# Recognizing a helical surface on a DUF2750 protein

A shallow helical surface poses a difficult chemical problem: a binder must cover nonpolar side chains without a deep pocket to guide it, while accommodating the charges and backbone groups around them. The DUF2750 domain-containing protein from Aeromonadales presented such a site, with leucine, valine and alanine lying among acidic residues and beside the end of the chain. The structures and binding changes described here all came from computation rather than measurement.

Target sequence: MSDSHQQDYQRFLDEVTANHVMWGVRFGEEWVVCDSSEFEDTEVMPVWSTEAEAKAQCIDEWAEYIPFEISLAEFLEVWVEDMSEDGVRIGPNWDEDLDGVELDVLELVKALA

Starting minibinder, 63 residues: MRAYFRPHPASEEIRQFIFDVLREKIDAARGDASARARLAERIRFFPMLTPEEREELYRRLAQ

Co-folded model of the target and the binder:
Amino acid sequence: MSDSHQQDYQRFLDEVTANHVMWGVRFGEEWVVCDSSEFEDTEVMPVWSTEAEAKAQCIDEWAEYIPFEISLAEFLEVWVEDMSEDGVRIGPNWDEDLDGVELDVLELVKALA
Amino acid sequence: MRAYFRPHPASEEIRQFIFDVLREKIDAARGDASARARLAERIRFFPMLTPEEREELYRRLAQ
């Protein structure tokens, strides 16, 4: 369980550093975020290292959403500062039940660098 | 589940953070040829670094 979530997280790091892209789930201009399982009043943005994994989430309540790429450059230049300021955490390569590692966005940047 | 709107471009603070992290990793990889080879490739391709920053990290990696 936590070992598989750690492996999913490590795979995210490996694939994003190799391919320079990650994927969120989006409808129009709205990106999906979820409630943190660790902190009250805290949101987590799930992201995936492949389009296929993000697309797999576009069912049921997210059926109208689509996978949408965020280049690594865009993530670092546009997203990181504002997510950090807003206290929005990141959830890399969460599984089909939306379970996985959750961490501060600057911790993810440190791991990617 | 909620929606999040994308904000405007980032500041120099994040670039400095990235530079400092890479510098620390270079120092920690002293004597580890495999790790240093991976860091050299990372510095070449990681976005946001200026050419001057890449050169400084390369110089440090060569020490």
């Amino acid at each position: 369980m936590s070992d598989s979530h750690q492996q999913d997280y490590q795979r995210f790091l490996d694939e994003v550093t190799a391919n320079h892209v990650m994927w969120g789930v989006r409808f129009g201009e709205e990106w999906v975020v979820c409630d943190s399982s660790e902190f009250e009043d805290t949101e987590v943005m799930p992201v995936w290292s492949t389009e296929a994994e993000a697309k797999a989430q576009c069912i049921d309540e997210w059926a109208e959403y689509i996978p949408f790429e965020i280049s690594l450059a865009e993530f670092l230049e546009v997203w990181v500062e504002d997510m950090s300021e807003d206290g929005v955490r990141i959830g890399p390569n969460w599984d089909e039940d939306l379970d996985g590692v959750e961490l501060d966005v600057l911790e993810l940047v440190k791991a990617l660098a | 589940m909620r929606a999040y709107f994308r904000p405007h471009p980032a500041s120099e603070e994040i670039r400095q953070f990235i530079f400092d992290v890479l510098r620390e990793k270079i120092d920690a990889a002293r004597g580890d040829a495999s790790a240093r080879a991976r860091l050299a490739e990372r510095i070449r391709f990681f976005p946001m670094l200026t050419p001057e920053e890449r050169e400084e990290l390369y110089r440090r990696l060569a020490q």

In the starting model, the binder's first helix lay along the target's V80, L76, V109, K110 and A113. Its second helix presented R42 to the target's chain end, the following loop covered target L72, A73 and L76, and its N-terminal loop ran beside target W31 and V33. Each variant was made from the running best and compared with it.

## The binder's loops and first helix

The predicted effect of R2->S/P47->V on binding was unfavorable. In the N-terminal loop, arginine had formed salt bridges with target D35 and E43; serine kept the backbone hydrogen bond to V33 but offered E43 only a hydrogen bond. In the loop after the second helix, proline had touched target L72, A73 and L76, whereas valine reached only A73. Either loss could have mattered, and neither replacement was kept.

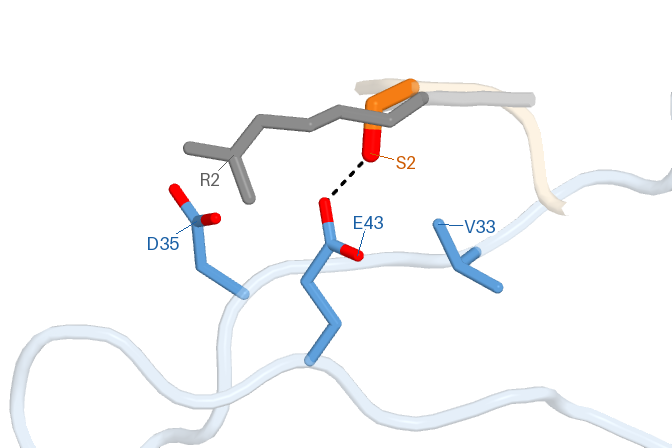
R2->S beside target V33, D35 and E43, with the old side chain gray, the new one orange and target residues blue. Throughout, dashed lines are the polar contacts of just the one model drawn; the text counts only contacts that most of the models share.

Incorporating P47->I alone reduced predicted affinity. Like valine, isoleucine touched A73 but lost the target's L72 and L76, and binder F46 again lost target L112. Proline's compact ring, which restrains the backbone, probably fitted this loop to the surface better than a branched side chain did.

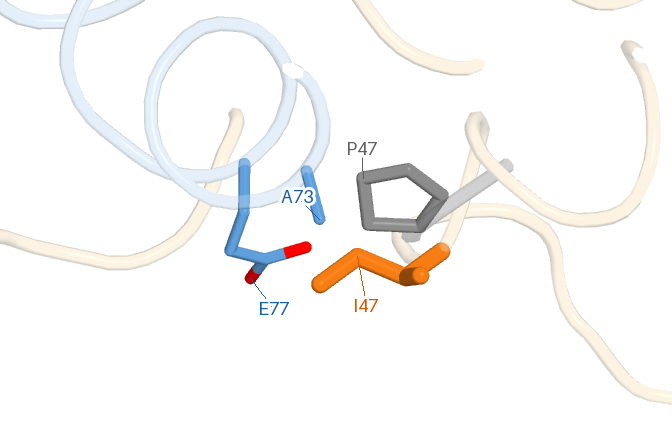
P47->I near target A73 and E77, with the old binder laid onto the new pose.

When L22->E/K25->R was introduced into the first helix, predicted binding declined sharply, and the binder could not be placed reliably. Both original residues had rested against target A113, and K25 had hydrogen-bonded to the backbone of K110 and A113. A carboxylate in place of a nonpolar contact and a bulkier cation were both plausible liabilities. The starting design remained the running best.

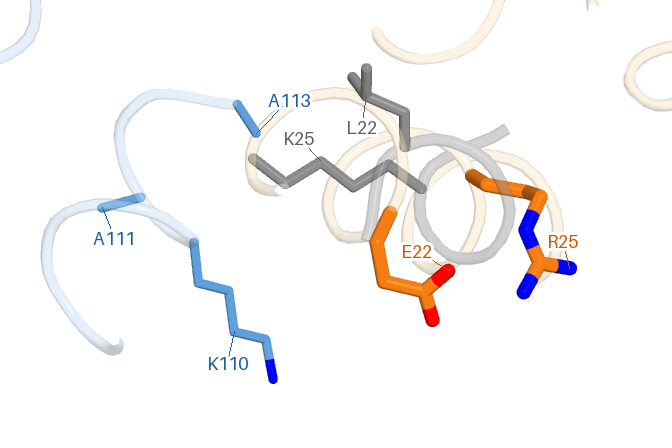
L22->E/K25->R near target K110, A111 and A113, with the variant laid onto the earlier design's pose.

P7->S/S11->R, in the loop leading into the first helix, pushed predicted binding upward. Serine gave up proline's contact with target D82. Arginine exchanged the hydrogen bonds of S11 to target E81 for packing and a salt bridge with E77, a natural pairing on this acidic edge. The binder also repositioned, bringing R42 against target T17 and shedding some N-terminal contacts, so the gain could not be assigned to either replacement. Both were carried forward.

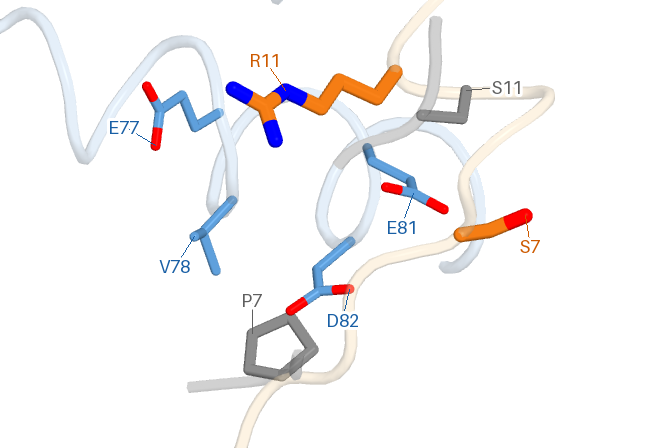
P7->S/S11->R beside target E77, V78, E81 and D82.

## The contact face of the first helix

With V21->L, affinity was expected to fall steeply. Valine had lain against target K110, whose long side chain offers a hydrocarbon surface, but the leucine variant had no dependable bound arrangement. The extra length may have crowded a closely fitted spot, and valine stayed.

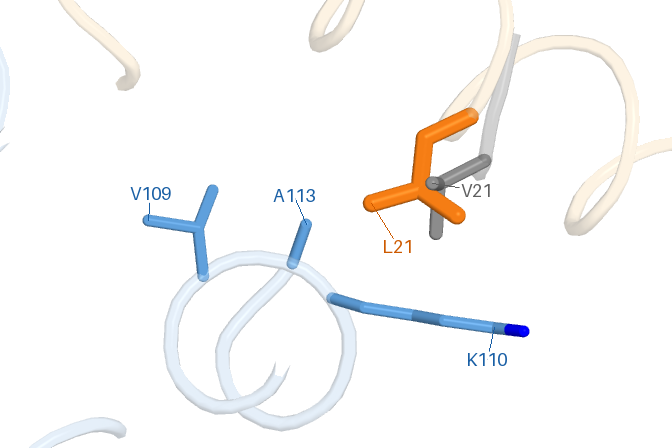
V21->L near target V109, K110 and A113.

The computed effect of K25->R on its own was strongly unfavorable. Arginine preserved the hydrogen bonds to the target backbone at K110 and A113, but lysine's packing against A113 disappeared and the binder moved. Charge and hydrogen bonding apparently did not suffice without the slimmer side chain's fit. This replacement, again discarded, might also have explained the earlier result with L22->E/K25->R.

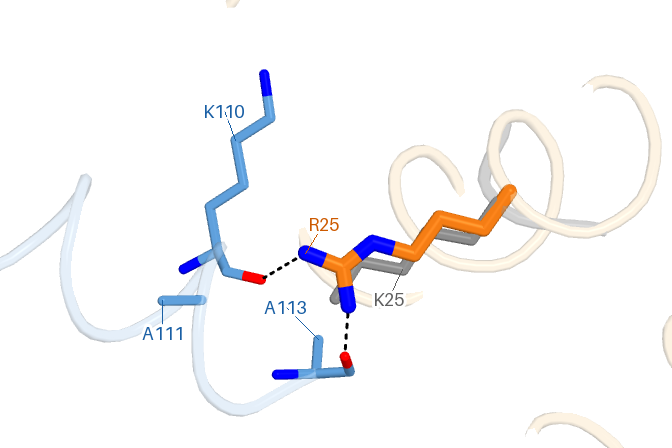
K25->R beside target K110, A111 and A113.

Incorporating I14->L raised predicted affinity. In the running best, isoleucine had touched only target V80; leucine retained that contact and added L76. Because the two are isomers, the benefit probably came from shape, with branching farther from the backbone letting the side chain span the nonpolar patch. This variant became the running best.

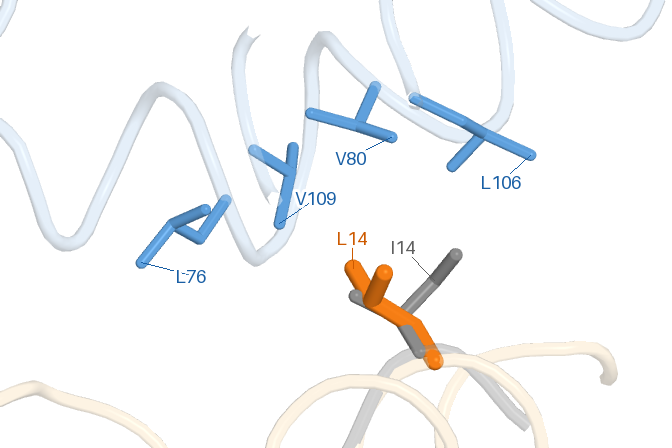
I14->L among target L76, V80, L106 and V109.

## The second helix and the N-terminal loop

When R42->S was introduced into the second helix, modelled binding declined greatly. Arginine had lain against target T17 and A113 while donating hydrogen bonds to the backbone of L112 and A113. Serine retained only the A113 contact, presumably being too short for the rest. Exposed carbonyls at the end of a helix suit a long, positively charged donor, and arginine was retained.

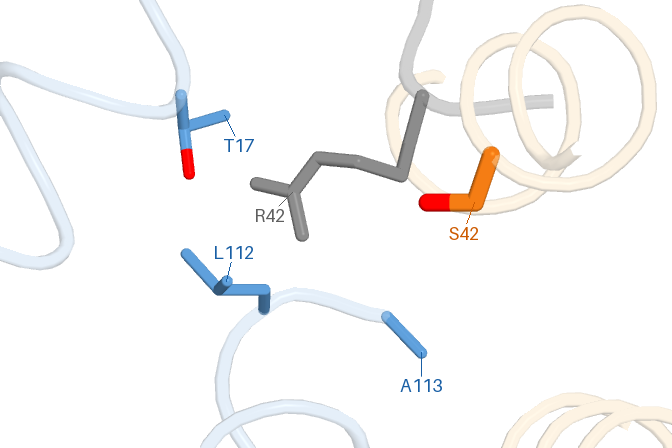
R42->S near target T17, L112 and A113.

F45->T, also in the second helix, moved predicted binding upward. Phenylalanine had rested against target H20, which threonine only grazed. The contacts did not explain the gain, although they suggested that an aromatic ring was dispensable here. T45 joined the running best.

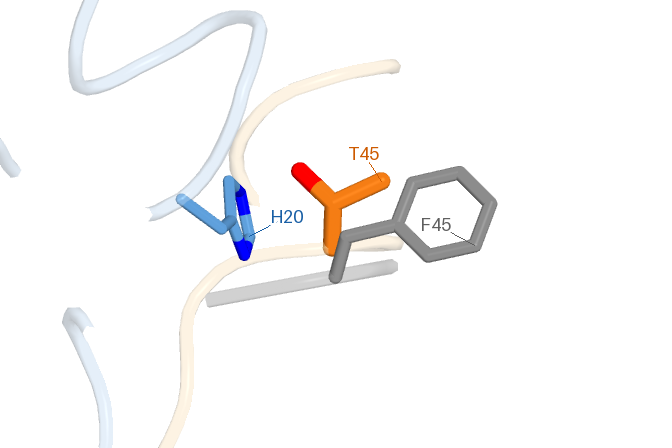
F45->T beside target H20.

With A3->F in the N-terminal loop, affinity was expected to stay about the same. Alanine had merely brushed target D82, and phenylalanine found no lasting partner. The added nonpolar surface apparently had nothing to cover, so the running best was unchanged.

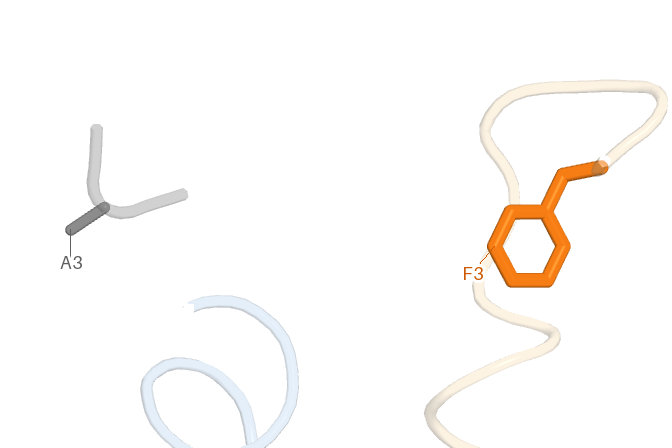
A3->F with the old binder laid onto the new pose and no target residue close enough to be drawn.

## Around the target's chain end

The predicted effect of F17->L/R42->D, one replacement in each of the binder's first and second helices, was severely unfavorable. Leucine kept phenylalanine's contact with target K110 but lost V109. Aspartate maintained none of arginine's contacts; its negative charge and lack of a side-chain donor were poorly suited to backbone carbonyls. Binder K25 also lost its hydrogen bond to K110. The earlier serine result made position 42 a likely cause, leaving the cost of L17 uncertain. Neither was kept.

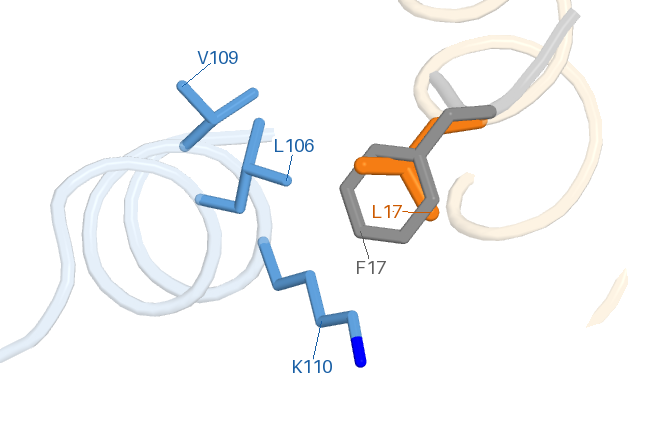
F17->L near target L106, V109 and K110.

Incorporating L22->N in the first helix greatly reduced predicted affinity and left the binding geometry unresolved. Leucine had covered target A113, whose methyl group offers an amide nothing to hydrogen-bond with. Together with the earlier glutamate-containing variant, this suggested a need for nonpolar character at position 22, and leucine remained.

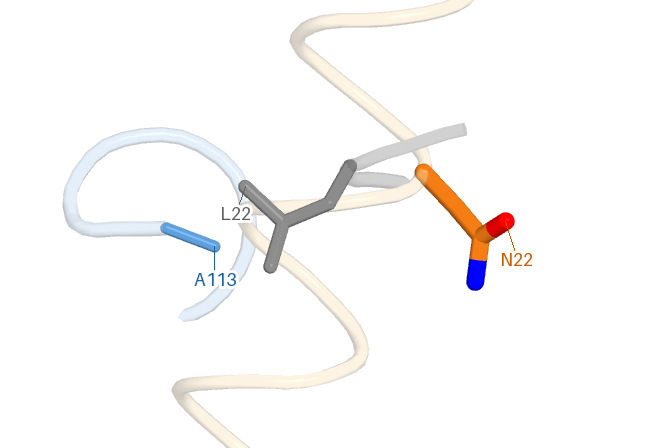
L22->N near target A113, with the variant laid onto the earlier design's pose.

## The loops at either side of the interface

When F46->Y/P47->L was introduced, predicted binding dropped sharply, and no trustworthy complex emerged. Binder F46 had nestled among target L72, L76, L112 and A113, with P47 covering L72, A73 and L76 alongside. Tyrosine may have pushed a hydroxyl into nonpolar surroundings, while leucine removed proline's backbone restraint. Their separate costs were unknown, and both were set aside.

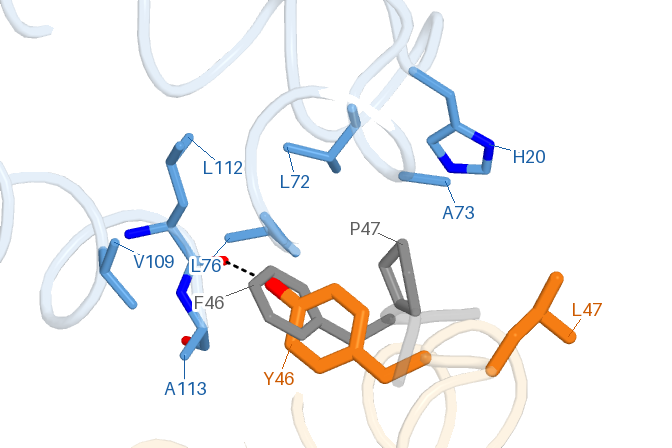
F46->Y/P47->L among target H20, L72, A73, L76, V109, L112 and A113.

A3->G left predicted binding essentially where it had been. Glycine lost alanine's glancing approach to target D82 and made no persistent contact. With both a larger and a smaller residue tolerated, this position appeared to contribute little, and alanine stayed.

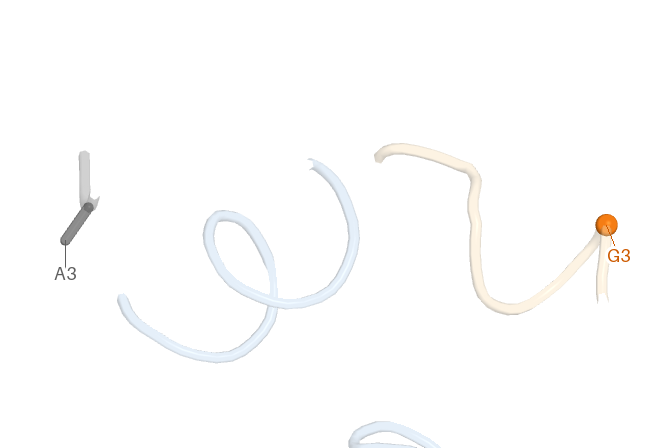
A3->G with the old binder laid onto the new pose and no target residue near enough to be drawn.

With P47->Y, affinity was expected to decrease substantially. Proline's fit against target L72, A73 and L76 gave way to a complex that could not be modelled with confidence. Every substitute tried here had appeared in a poorer variant, consistent with a need for proline's shape and restraint that added bulk could not meet. Proline was retained.

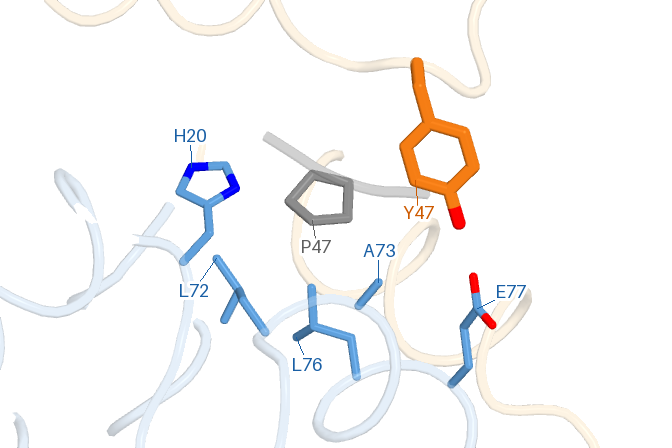
P47->Y near target H20, L72, A73, L76 and E77, with the variant laid onto the earlier design's pose.

The computed effect of R42->K/M48->N was strongly unfavorable. Lysine preserved the hydrogen bonds to the target backbone at L112 and A113 and still touched A113, but lost T17. In the nearby loop, asparagine kept methionine's contact with target L76 but lost E77, and the binder settled differently. Reduced packing at either position could have been responsible, and neither replacement was adopted.

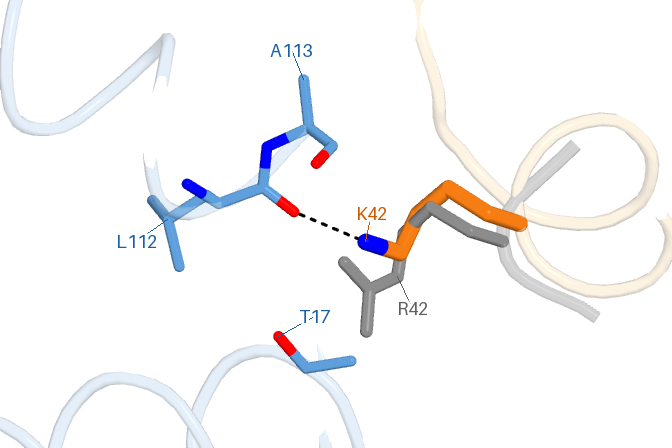
R42->K near target T17, L112 and A113.

## The interface as a whole

The best design carried P7->S/S11->R/I14->L/F45->T and was predicted to bind far better than the starting design.

Final sequence: MRAYFRSHPAREELRQFIFDVLREKIDAARGDASARARLAERIRTFPMLTPEEREELYRRLAQ

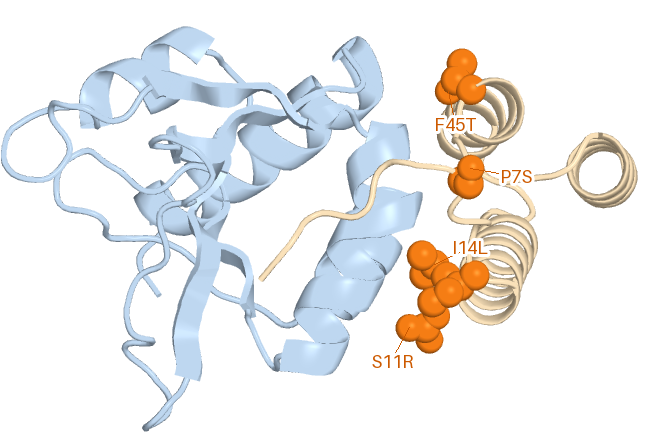
The whole final complex, with the target pale blue, the binder pale orange and side chains that differ from the start as orange spheres.

The predictions favored close nonpolar coverage of the target's helices. On the binder's first helix, that meant L14 across target L76 and V80, F17 and I18 against V109, a compact V21 against K110, and L22 over A113. In the loop, F46, P47 and M48 covered the patch around target L76. Of these, I18 was never varied, and F17, F46 and M48 were changed only in pairs, so their requirements were less certain.

At the target's chain end, the predictions favored long cationic side chains that both packed and hydrogen-bonded to the backbone, specifically lysine at binder position 25 and arginine at 42. Threonine was preferred to phenylalanine at 45, and position 3 was tolerant. S7 and R11 helped as a pair, although neither was among the well-defined contacts of the final model. The changes to avoid were polar residues at 22, extra bulk at 21 or 25, short or acidic residues at 42, and the loss of proline at 47.